# A nanobody against a gamma-butyrobetaine hydroxylase-like domain, swap by swap

One phenylalanine stands out in this binding site, because it sits on a helix while the residues around it come from strands and loops. It belongs to our target, a gamma-butyrobetaine hydroxylase-like N-terminal domain-containing protein from the Bacteroidota/Chlorobiota group.

Target sequence: MEPIEITKIDGDKLKITWLDGFVSVISLKDLRDNCPCASCQGEQVGFKKFEPLKLDVIKPGTYEIDSIEPVGNYAIQIIWKDGHDTGIYSFEYLRQVMEKFGTKI

The binder is a nanobody (VHH) of 119 residues.

Starting sequence: EVQLVESGGGLVQAGGSLRLSCAASGFTVDDYYMGWYRQAPGKQRVVVASIDSDGRILYPDSVKGRFTISRDNAKNTVYLQMNSLKPEDTAVYYCAKTARFSIDGPTHWGQGTQVTVSS

Predicted structure:
Amino acid sequence: MEPIEITKIDGDKLKITWLDGFVSVISLKDLRDNCPCASCQGEQVGFKKFEPLKLDVIKPGTYEIDSIEPVGNYAIQIIWKDGHDTGIYSFEYLRQVMEKFGTKI
Amino acid sequence: EVQLVESGGGLVQAGGSLRLSCAASGFTVDDYYMGWYRQAPGKQRVVVASIDSDGRILYPDSVKGRFTISRDNAKNTVYLQMNSLKPEDTAVYYCAKTARFSIDGPTHWGQGTQVTVSS
């Protein structure tokens, strides 16, 4: 399933419209907290998954998007204003995040 | 100055067809992501067709098989052919210069053209 449009709303949320008519809104915080890159998800060592270390101090721009770039026909790259740009959200993964953490509208 | 001017709307019976045109100036439609949107009374404006600079076309399932977006680069014009129209297609239709994944949304809109589908 593929998004047809992605837009920011209310200054702190992302609205995604999908080809099947699903429309949902997610906070930028929830989107960032579910970044799929290795550093954000932690590395798996043996049969145990290590959770990423989360600091109490949040860098400026951590929850602010600089740009969204397509990656082929299967994913997006989200570039955050804190300089984080390693998150490649496949459309399949993005849909799962939107269904789990987003609000349907 | 970028301008988009929609035309071709009107009143049509259910099952009928309309062809919308979007004449663009100030940029080349072939270089950008172009979209058709519609807004029914009391509803949000939603995308119903898009075409990117590579010619890749997307439709939501609600109109797929009934609506066709195309462009004529010589006329710098984007079209929306709407077939098998239903009363629920009644809306103001807008052409937009956009980016598919722009956090700011479409950068330019036309004035809109009314499509009314009677049952």
């Amino acid at each position: 399933m593929e998004p047809i449009e992605i837009t920011k709303i209310d200054g702190d949320k992302l609205k995604i419209t999908w080809l099947d008519g699903f429309v949902s809104v997610i906070s930028l915080k929830d989107l960032r907290d579910n970044c799929p890159c290795a550093s954000c998800q932690g590395e798996q060592v043996g049969f145990k998954k290590f959770e990423p270390l989360k600091l109490d101090v949040i860098k400026p721009g951590t929850y602010e998007i600089d740009s969204i770039e397509p990656v082929g026909n299967y994913a997006i790259q989200i570039i955050w204003k804190d300089g984080h740009d390693t998150g490649i959200y496949s459309f399949e993964y993005l849909r799962q995040v939107m269904e789990k953490f987003g609000t349907k509208i | 100055e970028v301008q988009l001017v929609e035309s071709g709307g009107g009143l049509v019976q259910a099952g009928g067809s309309l062809r919308l045109s979007c004449a663009a100036s100030g940029f080349t439609v072939d270089d950008y992501y172009m979209g058709w949107y519609r807004q029914a009374p009391g509803k949000q404006r939603v995308v119903v067709a898009s075409i990117d600079s590579d010619g890749r076309i997307l439709y939501p399932d609600s109109v797929k098989g009934r609506f066709t977006i195309s462009r004529d680069n010589a006329k710098n014009t984007v079209y929306l052919q709407m077939n098998s129209l239903k009363p629920e297609d009644t809306a103001v239709y807008y052409c937009a210069k956009t980016a598919r994944f722009s956090i700011d949304g479409p950068t330019h809109w036309g004035q809109g053209t009314q499509v009314t589908v009677s049952s």

All structures and binding changes here come from computer prediction, and none from measurement at the bench. Residues are numbered sequentially along each chain, with no antibody numbering scheme.

In the starting model, the binder's CDR3 loop runs beside a target strand, where binder R100 and I103 make backbone hydrogen bonds with target I6 and K8. Between them, binder F101 reaches toward that helical phenylalanine, target F91. CDR2 and the framework meet nearby target residues, including E2, I4 and L19. Each mutant is compared with the parent sequence, meaning the best design so far.

## 1. T98→I

The T98→I mutant is set against the parent sequence, and its predicted binding is weaker. This CDR3 threonine has no steady contact with the target, yet with isoleucine the binder cannot be placed reliably. Contacts do not explain the loss, though the threonine may help shape the loop.

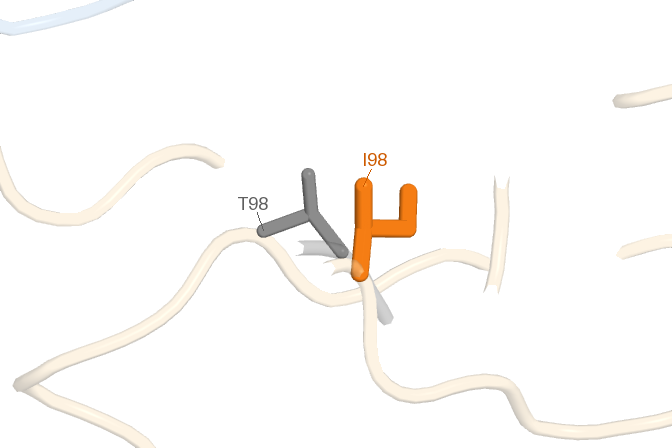
Close-up of T98→I, with the old side chain gray and the new one orange; target residues, blue in close-ups, are too distant to appear here. Each close-up shows one of several predicted models, with close polar atoms joined by dashes; the description keeps to bonds found in a majority of the models.

## 2. R100→T

With R100→T in place, the target is predicted to be engaged far worse than by the parent sequence. The CDR3 arginine forms a salt bridge with target E2 and hydrogen bonds to the backbone of target P3 and I6. The mutant has no dependable binding geometry. Threonine is short and neutral, so lost reach and charge are plausible causes.

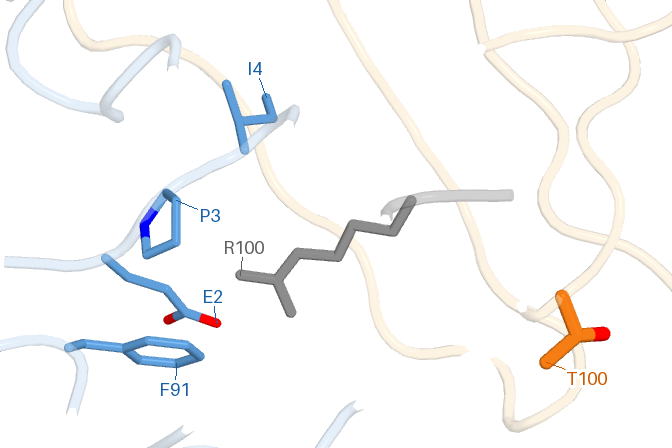
R100→T laid onto the parent's pose, beside target E2, P3, I4 and F91.

## 3. S102→D

If S102→D is introduced, the prediction is improved binding. The CDR3 serine only grazes target I6 and T7, and aspartate only grazes I6. The gains appear on either side, where binder R100 now rests against target P70 and binder I103 reaches target L14. Aspartate may therefore act indirectly, by adjusting how the loop sits. The swap is carried forward.

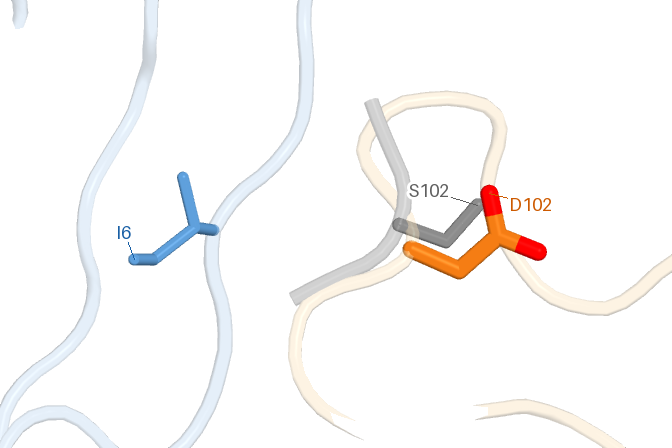
S102→D beside target I6.

## 4. F101→V

Set against the parent sequence, the F101→V mutant is predicted to bind far more weakly. The CDR3 phenylalanine occupies a hydrophobic pocket lined by target P3, I6, I68, P70, I76 and F91. With valine, no convincing complex emerges. Valine is also hydrophobic, but it is probably too small to span the space that the ring fills.

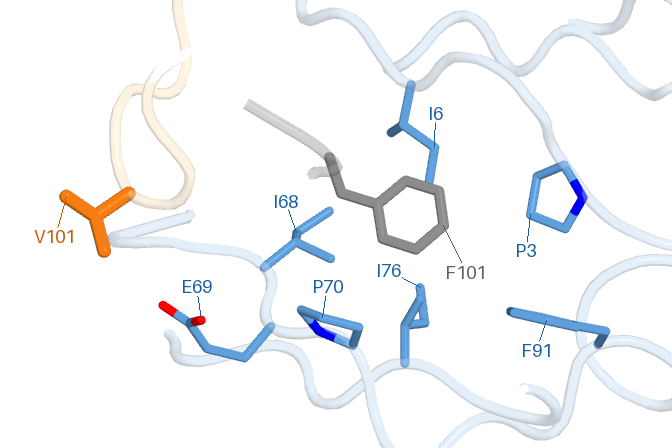
F101→V laid onto the parent's pose, among target residues including P3, I6, I68, P70, I76 and F91.

## 5. Y59→M

With Y59→M in CDR2, the modelled hold on the target is worse than the parent's. Both side chains merely brush target I4 and L19, but contacts shift elsewhere. Binder Y37 gains a hydrogen bond to target E5, and binder V47 meets target T17. Meanwhile binder Q44, R56 and L58 lose contacts with target K15, N73 and E2, respectively. The exchange appears to cost more than it returns.

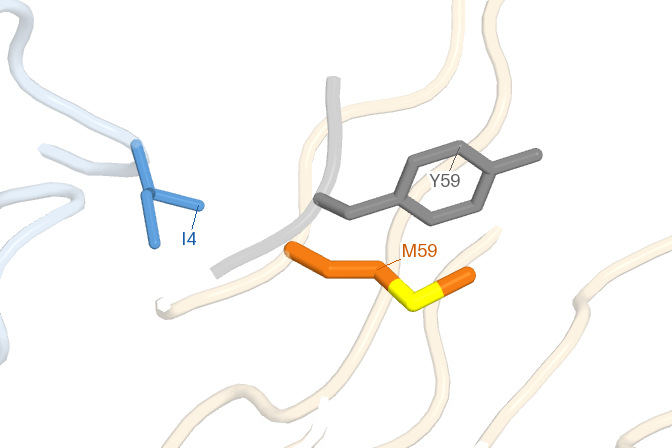
Y59→M beside target I4.

## 6. F101→M

If F101→M is introduced, the computed verdict is a large impairment. The ring's contacts in the pocket around target I6, I68 and I76 give way to an uncertain placement of the whole binder. Methionine is longer than valine and still nonpolar, which suggests that the pocket needs a flat, rigid shape as well as hydrophobicity.

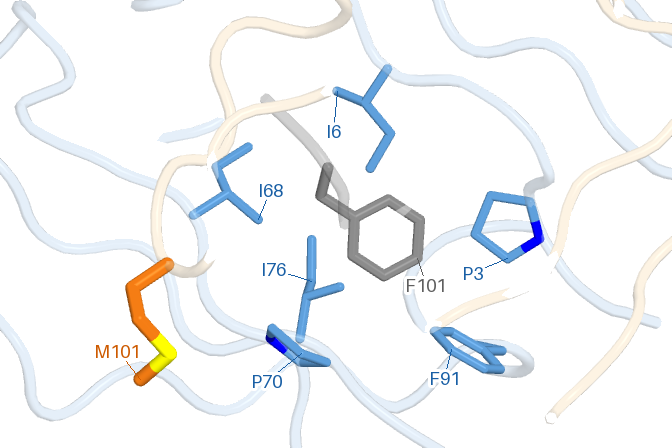
F101→M laid onto the parent's pose, among target P3, I6, I68, P70, I76 and F91.

## 7. R56→S, L58→Y and F101→N

The mutant carrying R56→S, L58→Y and F101→N is compared with the parent sequence, and its predicted binding is far inferior. In the parent's CDR2, R56 forms a salt bridge with target E2 and leans on target N73, while L58 lies against target E2, I4 and L19. The mutant cannot be positioned with confidence. A small polar asparagine in the hydrophobic pocket is a likely liability, but its effect cannot be separated from those of the CDR2 swaps.

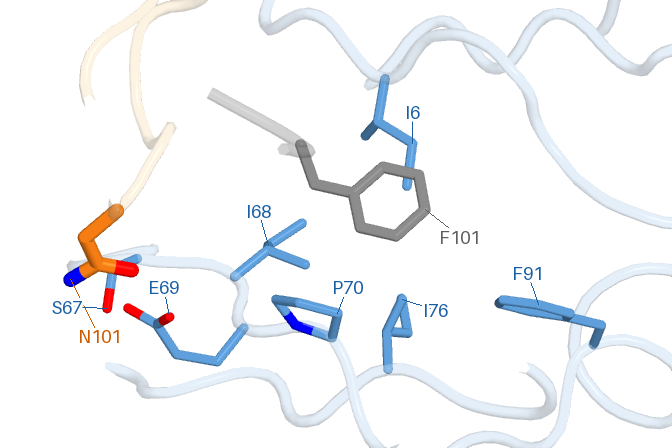
F101→N laid onto the parent's pose, among target residues including I6, I68, P70, I76 and F91.

## 8. Y33→D, Y59→R and D104→A

With Y33→D, Y59→R and D104→A in place, the target is expected to be held far less well. The original residues make only glancing contacts: Y33 in CDR1 with target I4, Y59 in CDR2 with target I4 and L19, and D104 in CDR3 with target K8. Even so, the mutant yields no trustworthy complex. Every swap alters charge and two remove aromatic rings, so the loops may be disturbed, but no single swap can be blamed.

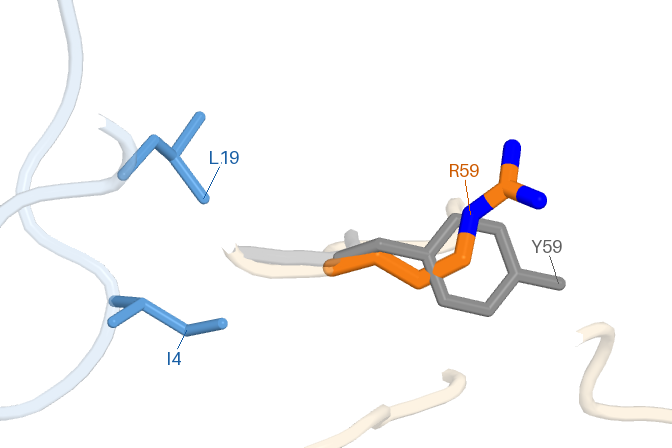
Y59→R laid onto the parent's pose, beside target I4 and L19.

## 9. I103→Q

If I103→Q is introduced, binding is predicted to suffer greatly. This CDR3 isoleucine hydrogen bonds to target K8 through its backbone, while its side chain nestles against target L14, I65 and I68. Glutamine leaves the binder's position unresolved. It could in principle make the same backbone bond, so the likelier problem is a polar amide facing a nonpolar patch.

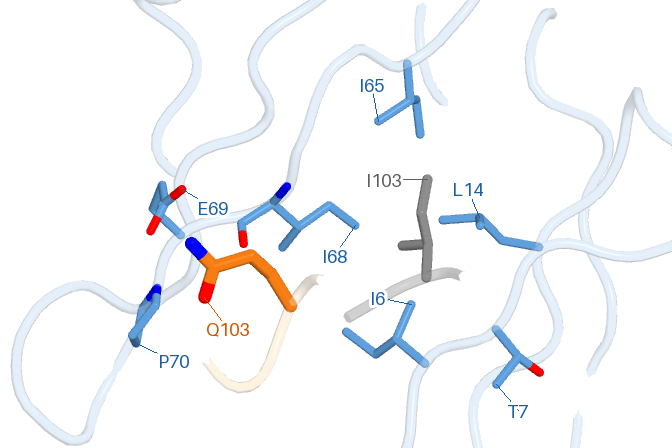
I103→Q laid onto the parent's pose, near target residues including I6, L14, I65 and I68.

## 10. I103→V

The I103→V mutant is set against the parent sequence, and its computed binding is inferior. Valine keeps the backbone bond to target K8 and still touches target I65 and I68, but it no longer reaches target L14. The penalty is milder than with glutamine, consistent with a side chain that has suitable chemistry but is one carbon short.

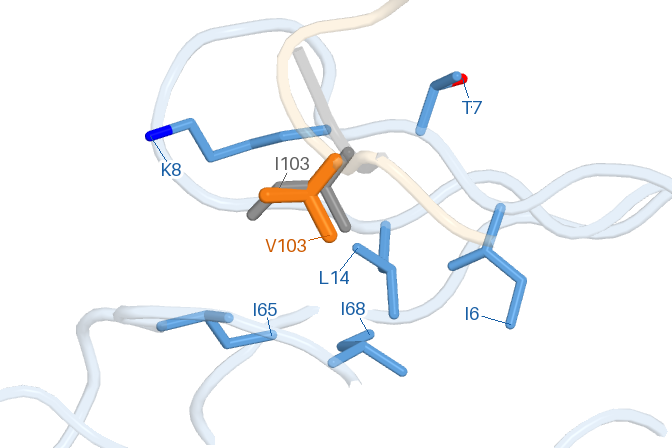
I103→V among target I6, T7, K8, L14, I65 and I68.

## 11. I57→L, T98→I and D102→S

With I57→L, T98→I and D102→S together, predicted engagement falls far below the parent's. Neither I57 in CDR2 nor T98 in CDR3 touches the target steadily, and binder D102 only skims target I6. Direct contacts thus say little about why the mutant lacks a reliable fit. It does combine a swap that was unfavorable alone with the reversal of a favorable one, while the effect of I57→L remains unknown.

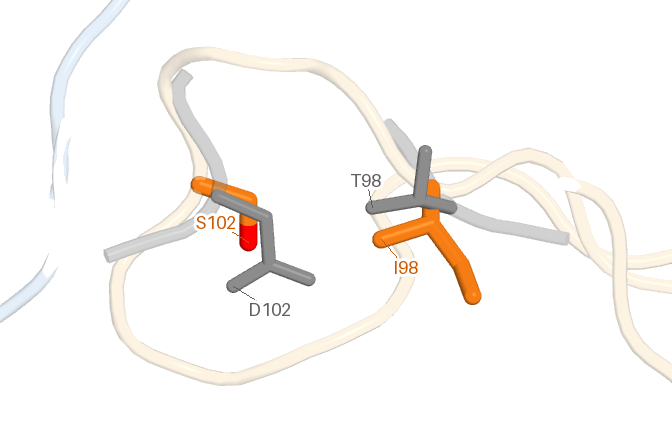
D102→S and T98→I, with no target residue near enough to draw.

## 12. L58→V, F101→A and I103→M

If L58→V, F101→A and I103→M are introduced, the expected result is a severe loss of binding. In the parent, binder L58 covers target E2, I4 and L19, binder F101 fills the pocket, and binder I103 meets target L14, I65 and I68. The mutant has no well-defined placement. Losing the ring could be enough, given the single swaps at 101, but this mutant does not isolate it.

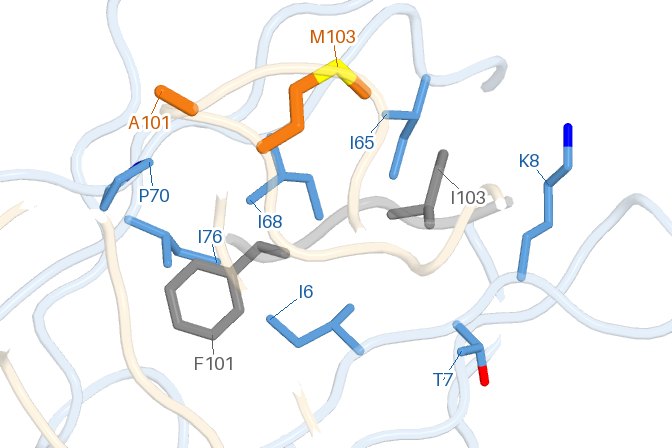
I103→M and F101→A laid onto the parent's pose, near target residues including I6, I65, I68, P70 and I76.

## 13. F101→R

Compared with the parent sequence, the F101→R mutant has far poorer predicted binding. Phenylalanine sits among nonpolar target residues such as I6, I76 and F91, whereas arginine gives no credible bound arrangement. Arginine has ample length, but it lacks an aromatic ring, and burying its charge here would probably be costly.

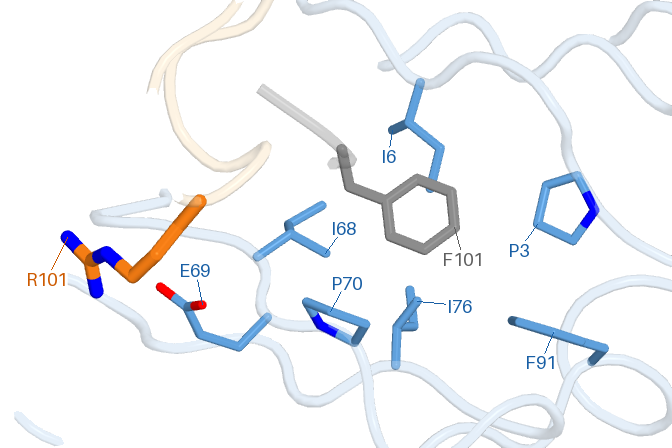
F101→R laid onto the parent's pose, among target residues including P3, I6, I68, P70, I76 and F91.

## 14. F101→Y

With F101→Y in place, the target is predicted to be engaged better than by the parent sequence. Tyrosine keeps the ring contacts with target P3, I6, I68, P70 and I76. It gives up the contact with target F91 and adds a hydrogen bond to the backbone of target P3. The likely advantage is that it preserves the aromatic shape while satisfying a polar group in the pocket. This swap joins S102→D in the parent sequence.

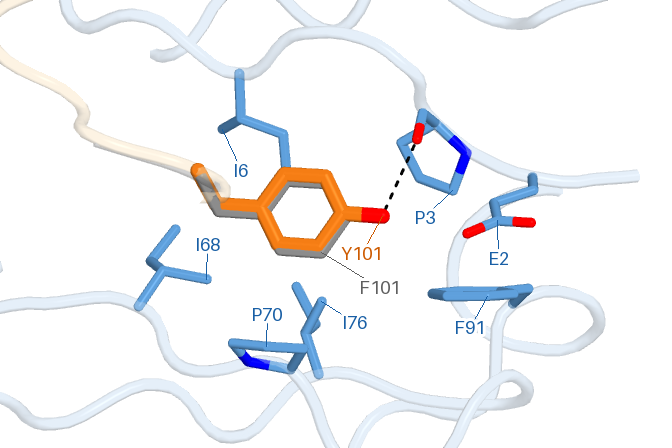
F101→Y among target E2, P3, I6, I68, P70, I76 and F91.

## 15. Y33→M, I57→T and P106→E

If Y33→M, I57→T and P106→E are introduced, the computed verdict is a large improvement. Position 33 in CDR1 only brushes target I4 before and after, and neither 57 in CDR2 nor 106 in CDR3 has a steady target contact.

Elsewhere, binder V47 gains contact with target L19, binder R100 recovers its backbone bond to target I6, and binder I103 settles against target K8. Hydrogen bonds from binder Q44 to target K15 and from binder R56 to target N73 disappear, as does the contact of binder L58 with target I4. The binder may be seating itself more favorably along the strand, but the contacts do not show which swap is responsible. All three are carried forward.

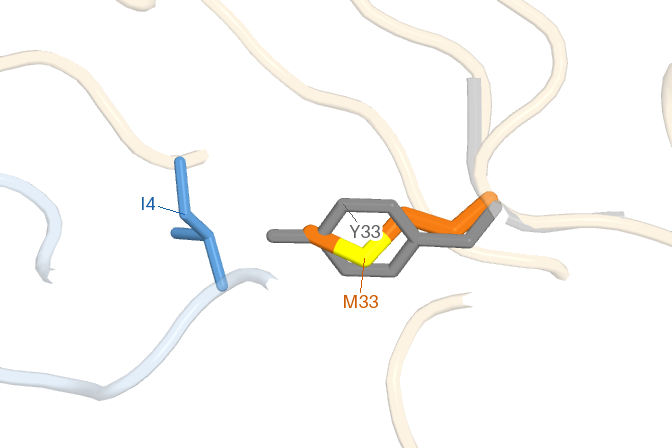
Y33→M beside target I4, with the earlier binder laid onto the mutant's pose.

## 16. L58→Y

The L58→Y mutant is set against the parent sequence, and its predicted binding is far weaker. Leucine and tyrosine at this CDR2 position both lie against target E2 and L19, so the contacts do not explain the drop. The larger ring may simply be harder to accommodate here.

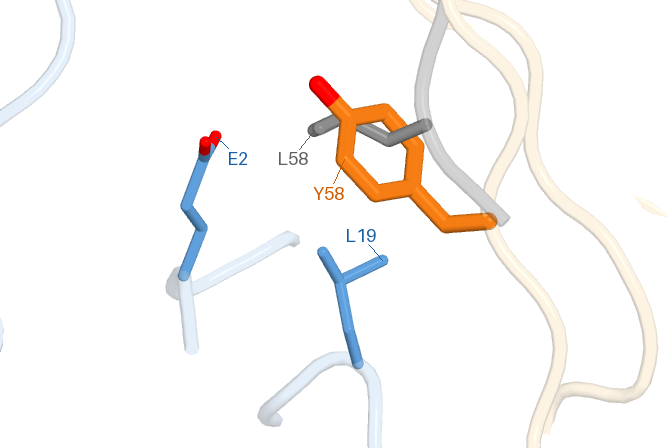
L58→Y beside target E2 and L19.

## The resulting design

The best design is mutant 15, which carries Y33→M, I57→T, F101→Y, S102→D and P106→E. Its interface is modelled with confidence, and its predicted binding is far better than that of the starting design.

Final sequence: EVQLVESGGGLVQAGGSLRLSCAASGFTVDDYMMGWYRQAPGKQRVVVASIDSDGRTLYPDSVKGRFTISRDNAKNTVYLQMNSLKPEDTAVYYCAKTARYDIDGETHWGQGTQVTVSS

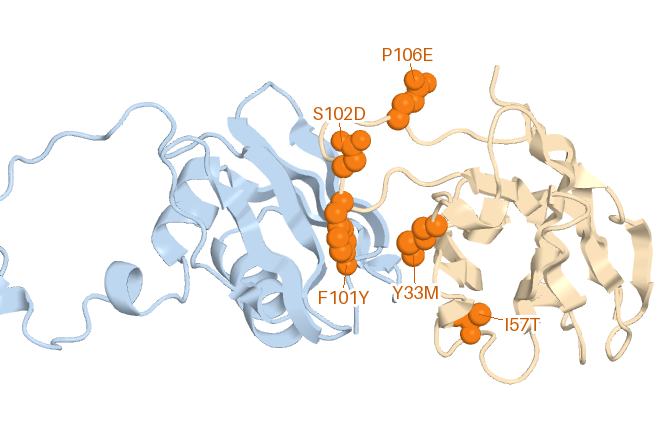
The whole final complex, with the target pale blue, the binder pale orange and the side chains that differ from the start as orange spheres.

## What this target wants from a binder

The predictions favor a CDR3 that pairs its backbone with target I6 and K8 and presents hydrophobic side chains beside that strand. At binder position 101 they favor an aromatic ring, with tyrosine, which also hydrogen bonds to target P3, ahead of phenylalanine. At 103 they favor isoleucine, which spans target L14, I65 and I68. Arginine is preferred to threonine at 100, although its only steady contact in the final model is through the backbone, and aspartate is preferred to serine at 102.

Around this core, leucine at binder position 58 suits the surface at target E2 and L19. The final model also has salt bridges from binder R56 to target E2 and from binder D104 to target K8, though neither is tested alone. Binder M33, T57 and E106 are favored as a set.

The predictions argue against small, flexible or charged replacements for the ring at 101, a polar or shorter side chain at 103, and tyrosine at 58. They also disfavor T98→I and Y59→M, so a binder residue with little target contact should not be assumed free to change.